# Shaping a nanobody against a Bacteroidota endonuclease domain protein

A phenylalanine projects from a β-strand of our target, an endonuclease domain-containing protein from Bacteroidota. Around it lie hydrophobic side chains, several arginines and backbone groups available for hydrogen bonding.

Target sequence: MNAYKRVLSFAREMRKNPTPAEKYFWGKVRNRQLDGKKFNRQFIMQHDEVMDVPHFFIADFYCHEHRLVVELDGGIHKQQADYDKIREEVLKEMGFSIIRFPNELVLGDWPTVERRLRSCWL

Starting nanobody: QVQLVESGGGSAQPGGSLRLSCAVSGSRSGLSSVGWFRQAPGKQRELVARILRDDGSTNYADSVKGRFTISRDNGWNTVYLQSNSLKPEDSAVYYCNVEYLSEDEEMILIYWGQGTQVTVSS

In silico complex, binder last:
């Protein structure tokens, strides 16, 4: 299975088996529920190709309209062994914004999460 | 294979103008945005200007608003940056960027040009 098919399969499988925080977050933002913004979950970002080998990040959530990557503690990005330590710097250099939330905040204080998300597009 | 080739860089006096061009060849379906970024030595690459394909909206860095204008031809095969009222702080390598959303909307693909140098004398 080539690298492209492998990452697609992995992202699709993770969408079928969300963590509790991921399920809650998705339930709050799906279907343009938050300020009409479209979010995707387990969104794949091919950021380069080295010697014909593509390299990918998988964002826990992504809002294309604002180039906003949302990462939850313990989400898929922390389990992606190849690229975890360069991830944030590469994404910022490419012009993406990144916001992180602890799982406990997502599950216990959604109003704070919502307010911080809104601050990214005021 | 998508390829981006920048041209139009060079030297300018303060207050001068340059028109940058980016030829896009080998284009594919799903174009979602075109843009210009720049990077000065020792600095992070920063967004200068972007056009979204869906609604034609533009976004500019605050430092260039009113001085720079992004545009494109009707076919999205050439992207332009008209850079007026140039200042020494505009000196950087300017990179063309295109982004494609995959047909399943699960992946974004990002391509960069090789860059063109802009130098504004102090």
């Amino acid at each position: 299975m080539n690298a492209y098919k492998r990452v697609l399969s992995f992202a699709r499988e993770m969408r079928k088996n969300p963590t509790p925080a991921e399920k809650y977050f998705w339930g709050k933002v799906r279907n343009r529920q938050l300020d009409g913004k479209k979010f995707n979950r387990q969104f794949i970002m091919q950021h380069d190709e080295v010697m014909d080998v593509p390299h990918f990040f998988i964002a826990d959530f992504y809002c294309h309209e604002h180039r906003l990557v949302v990462e939850l503690d313990g989400g898929i990005h922390k389990q992606q062994a190849d690229y975890d330590k360069i991830r944030e710097e590469v994404l910022k250099e490419m012009g993406f914004s990144i916001i992180r939330f602890p799982n406990e905040l997502v599950l216990g204080d959604w109003p704070t999460v919502e307010r911080r998300l809104r601050s990214c597009w005021l | 294979q998508v390829q981006l080739v920048e041209s139009g860089g060079g030297s300018a006096q303060p207050g001068g103008s340059l028109r940058l061009s980016c030829a896009v060849s080998g284009s594919r379906s799903g174009l979602s945005s075109v843009g210009w970024f720049r990077q000065a030595p020792g600095k992070q690459r920063e967004l200068v200007a972007r056009i979204l394909r869906d609604d034609g909206s533009t976004n500019y860095a605050d430092s260039v608003k009113g001085r720079f204008t992004i545009s494109r031809d009707n076919g999205w095969n050439t992207v332009y940056l008209q850079s007026n009222s140039l200042k020494p702080e505009d000196s950087a390598v300017y990179y063309c960027n295109v982004e494609y959303l995959s047909e399943d909307e699960e992946m974004i693909l990002i391509y960069w040009g090789q860059g063109t140098q802009v130098t504004v004398s102090s």

Every structure and outcome here is computed, not measured. Residues are numbered sequentially along each chain, without an antibody numbering scheme.

The starting binder works mainly through its third complementarity-determining loop, CDR3. Its Glu106 and Ile108 pair backbone to backbone with the target strand bearing Ile44 and Gln46, while its Leu101 and Ile108 cover that phenylalanine, target Phe43. Each candidate is built on the best design so far, called the template.

## 1. R50S/L101T

For the R50S/L101T variant, binding probably deteriorates. In the template, Arg50 of CDR2 rests against target Arg67 despite their like charges, and binder Leu101 covers target Phe43. The candidate has no reliable pose. Small polar side chains may sacrifice packing at either place.

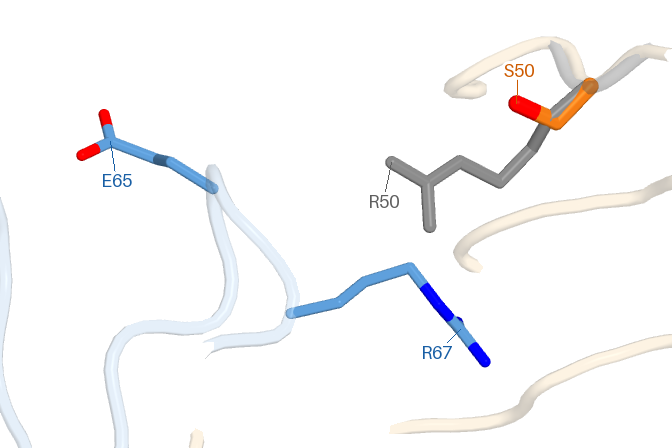
R50S overlaid on the template pose near target Glu65 and Arg67, with the old side chain gray, the new one orange and target residues blue. In every panel, a dashed line is a polar contact in that particular model; the text follows the consensus of the predictions, so the two can differ.

## 2. R50Y/L101F/I108E/L109Y

Swapping in R50Y/L101F/I108E/L109Y is predicted to leave a far weaker binder, with no dependable placement. Binder Ile108 normally lies against target Phe43 and Met45, where burying a carboxylate could be costly. The accompanying replacements prevent us from assigning blame.

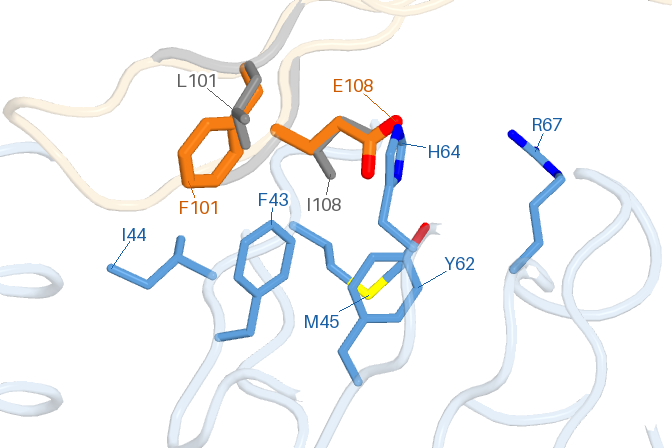
I108E and L101F overlaid on the template pose near target Phe43, Met45 and Tyr62.

## 3. S32I

The S32I form is expected to perform far worse than the template. Ser32, in CDR1, only grazes target His64, and the candidate cannot be placed with confidence. So faint a contact does not explain so large a loss.

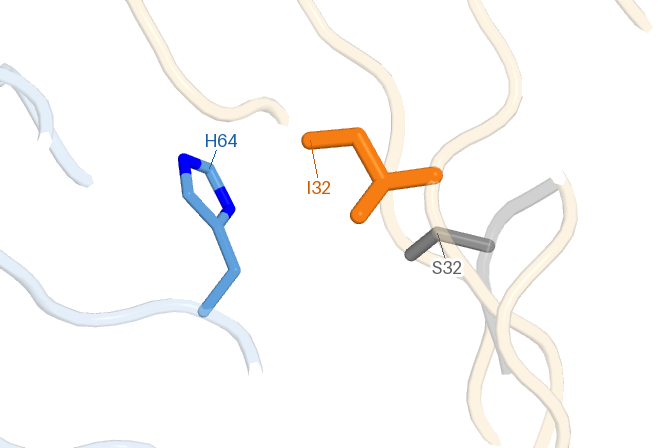
S32I beside target His64.

## 4. L101Y/E106P

With L101Y/E106P, the nanobody is computed to bind about as strongly as the template. Binder Tyr101 keeps the contact with target Phe43, reaches His64 and hydrogen-bonds to Asn40. Binder Pro106 retains backbone pairing with target Ile44 but gives up glutamate's salt bridges to Arg12 and Arg15. Neighbouring salt bridges also rearrange. Gains and losses may cancel, and neither replacement is kept.

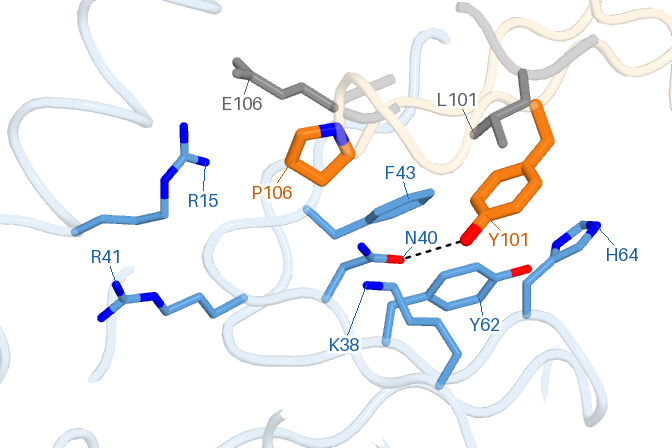
E106P and L101Y with target Arg15, Asn40, Phe43 and His64.

## 5. I108R

Binding probably weakens for the I108R variant. Its pose is uncertain, but a charged guanidinium group seems ill suited to the nonpolar surface of target Phe43 and Met45 that isoleucine covers.

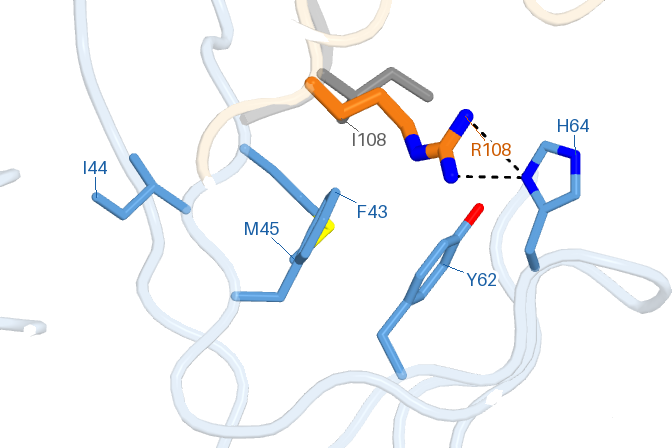
I108R near target Phe43, Ile44 and Met45.

## 6. S32T/S102W/E106M/M107F

Introducing S32T/S102W/E106M/M107F is expected to give a weaker binder. In the template, Ser102 has no steady partner, Glu106 pairs with target arginines, and binder Met107 nestles against target Tyr4 and Ile44. Lost charge or added bulk could matter, but no trustworthy pose emerges to distinguish them.

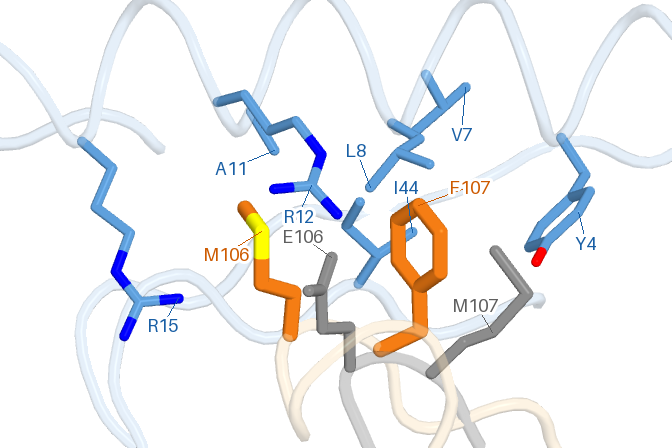
E106M and M107F among target Tyr4, Arg12, Arg15 and Ile44.

## 7. E106V

In the prediction, the E106V form performs far worse than the template and has no settled pose. Valine cannot reproduce glutamate's salt bridges with target Arg12 and Arg15, which plausibly hurts when nothing compensates.

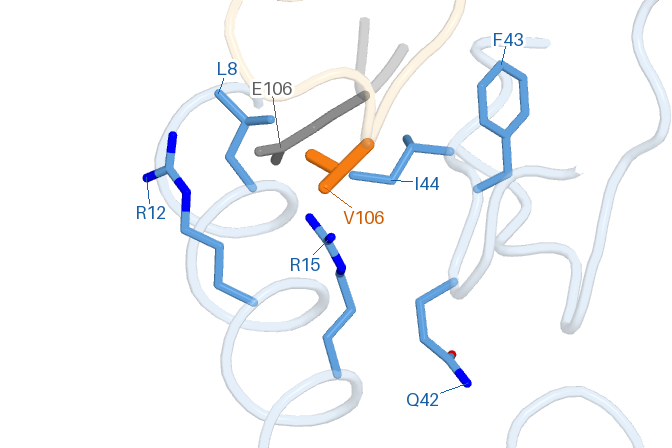
E106V near target Leu8, Arg12 and Arg15.

## 8. E106S

The E106S candidate is modelled as binding far more weakly than the template, again without a reliable pose. Polarity alone seems insufficient: serine is uncharged and probably too short to pack against target Arg12 and Arg15.

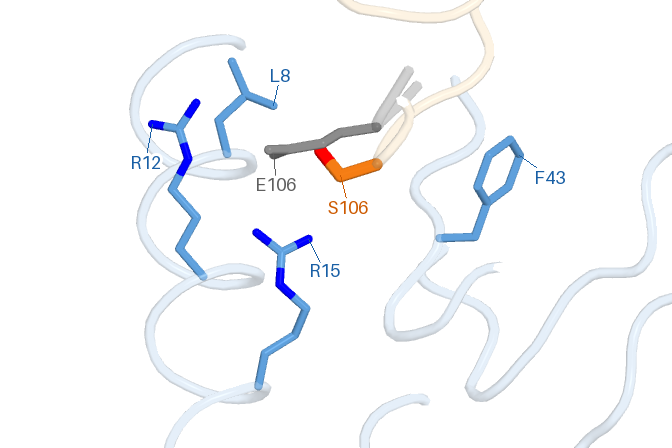
E106S with target Leu8, Arg12, Arg15 and Phe43.

## 9. R50M

For the R50M variant, predicted binding declines. Methionine removes a positive charge beside target Arg67, which looks helpful on paper, yet the pose becomes uncertain. Arginines can stack despite their charges, so the original contact may be worth more than the repulsion costs.

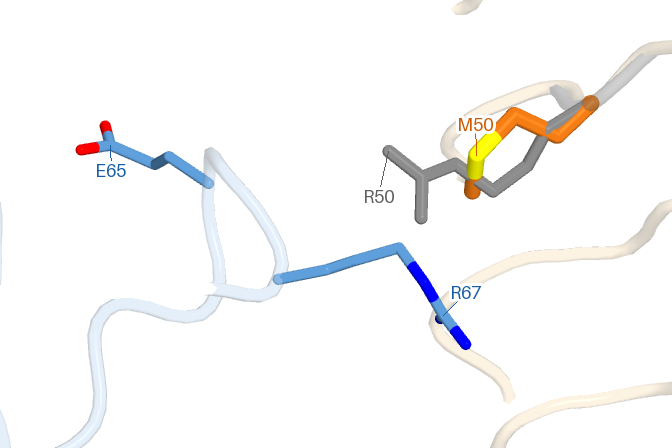
R50M overlaid on the template pose beside target Glu65 and Arg67.

## 10. S32F

Swapping in S32F is predicted to leave a roughly equal binder, so the template stands. The ring lies against target His64, which serine only brushes, while binder Phe37 trades target Met94 for Arg67. Since phenylalanine is tolerated here, size alone is unlikely to explain the isoleucine result.

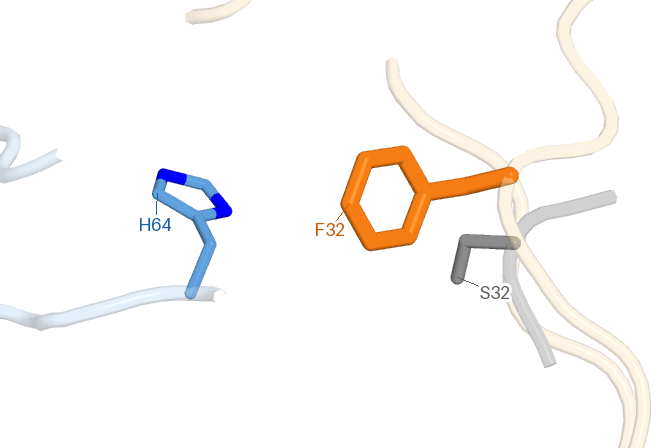
S32F beside target His64.

## 11. L109R/I110T

The L109R/I110T form is expected to outperform the template, and both replacements are carried forward. Binder position 109 moves its contact from target Gln46 to Tyr4, whose ring offers arginine a flat surface. Binder position 110 exchanges packing against target Met94 and Phe96 for a backbone hydrogen bond to Gln46. Framework Arg45 also gains a salt bridge with target Asp48. Longer pairing along the strand may help, though neither replacement is tested alone.

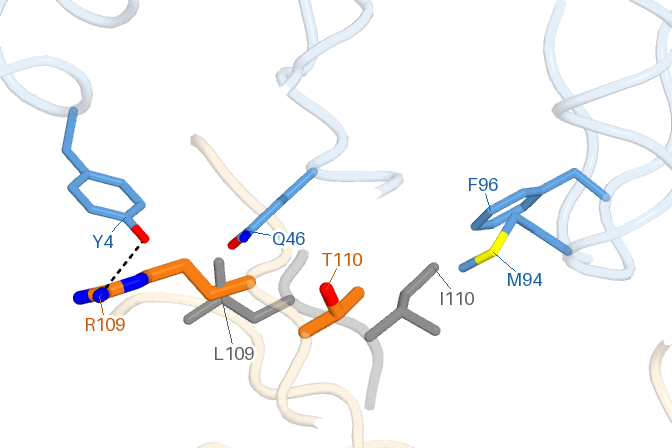
I110T and L109R with target Tyr4, Gln46, Met94 and Phe96.

## 12. R50E/D54T

With R50E/D54T, computed binding is far weaker than the template's, and no convincing pose is found. Glutamate might seem a natural partner for target Arg67. However, binder Arg50 now also donates a hydrogen bond to the backbone of target Met94, which glutamate cannot do. Binder Asp54 scarcely meets target His64, although its replacement may contribute.

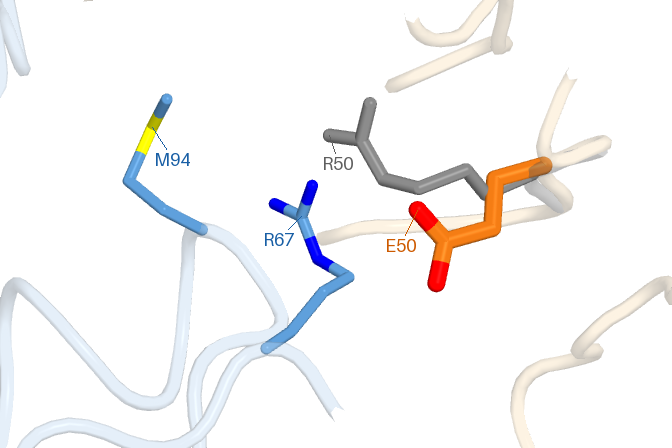
R50E overlaid on the template pose near target Arg67 and Met94.

## 13. M107I

For the M107I variant, binding probably worsens. Isoleucine keeps the contacts with target Tyr4 and Ile44 but exchanges Leu8 for Phe56. Leaving Leu8 on the target helix uncovered may be the cost of a shorter, branched side chain.

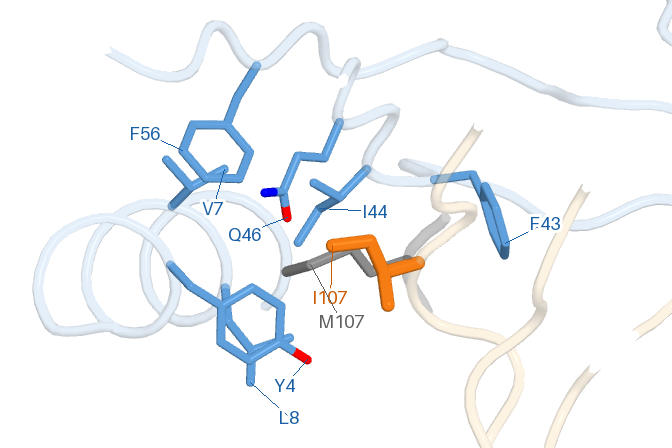
M107I among target Tyr4, Leu8, Ile44 and Phe56.

## 14. L101Y

Introducing L101Y is predicted to give a stronger binder, which becomes the template. Leucine meets only target Phe43, whereas tyrosine also lies against Tyr62 and His64 and hydrogen-bonds to Asn40. A ring with a polar tip appears to suit this aromatic patch. The gain comes despite lost salt bridges from binder Asp104 and Glu105 to target Arg12 and Lys38.

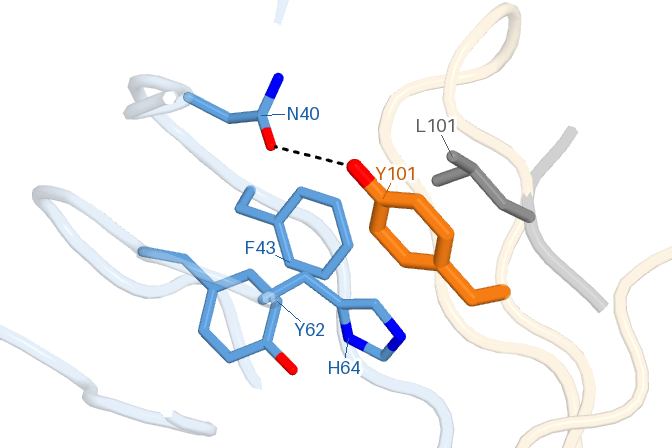
L101Y with target Asn40, Phe43, Tyr62 and His64.

## 15. R50V

The R50V form is modelled as performing far worse than the template. Valine touches target Arg67 but loses arginine's hydrogen bonds to the backbone of target Glu93 and Met94. The pose shifts, and binder Arg45 loses its salt bridge with target Asp48. We can infer that binder Arg50 helps orient the nanobody.

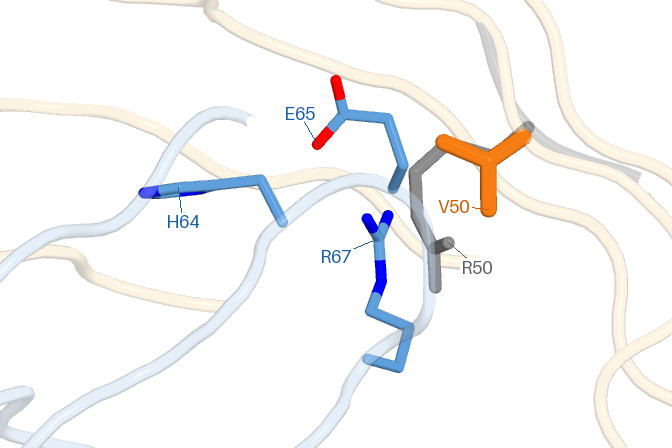
R50V near target His64, Glu65 and Arg67, with the template overlaid on the new pose.

## 16. L52M/E106L/M107I/I108L

The L52M/E106L/M107I/I108L candidate is computed to bind more strongly than the template, and all its replacements are kept. Met52 in CDR2 touches target Arg67, as leucine does. Binder Leu106 gives up a salt bridge to target Arg15 and a hydrogen bond to Asn40, instead packing against Leu8 and Arg15. Binder Ile107 adds target Phe56. Binder Leu108 retains target Phe43 and Phe96 but releases Met45 and Tyr62. Backbone pairing survives.

Recall that M107I alone is unfavorable. Perhaps binder Leu106 compensates by covering target Leu8, but no single replacement can take the credit.

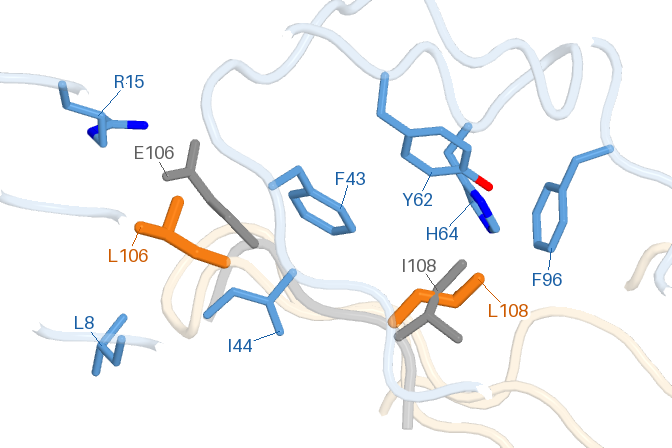
I108L and E106L with target Leu8, Arg15, Phe43 and Phe96.

## What the target asks of a binder

Candidate 16 is the best overall, with a confidently modelled interface and far better predicted binding than the start. It carries L52M/L101Y/E106L/M107I/I108L/L109R/I110T.

Final sequence: QVQLVESGGGSAQPGGSLRLSCAVSGSRSGLSSVGWFRQAPGKQRELVARIMRDDGSTNYADSVKGRFTISRDNGWNTVYLQSNSLKPEDSAVYYCNVEYYSEDELILRTYWGQGTQVTVSS

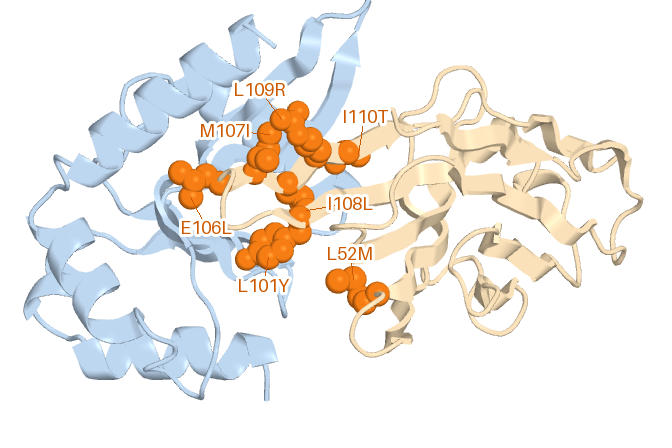
The final complex, with the target pale blue, the binder pale orange and side chains that differ from the start as orange spheres.

The predictions favor a CDR3 whose backbone at positions 106, 108 and 110 pairs with target Ile44 and Gln46. Along that binder segment they prefer aliphatic side chains at 107 and 108, with Arg109 and Thr110 supported only as a pair. At binder position 101 they favor tyrosine, which spans target Phe43, Tyr62 and His64 and reaches Asn40.

Binder position 106 depends on context: glutamate serves through salt bridges, while leucine offers packing in the final combination. Elsewhere, the models favor keeping binder Arg50, despite the nearby like charge. The best design also retains binder Glu99 against target Arg67 and framework Phe37 against target Met94.

In the binder, the predictions argue against a charge at 108, a lone change to valine or serine at 106, isoleucine at 32, and M107I on its own.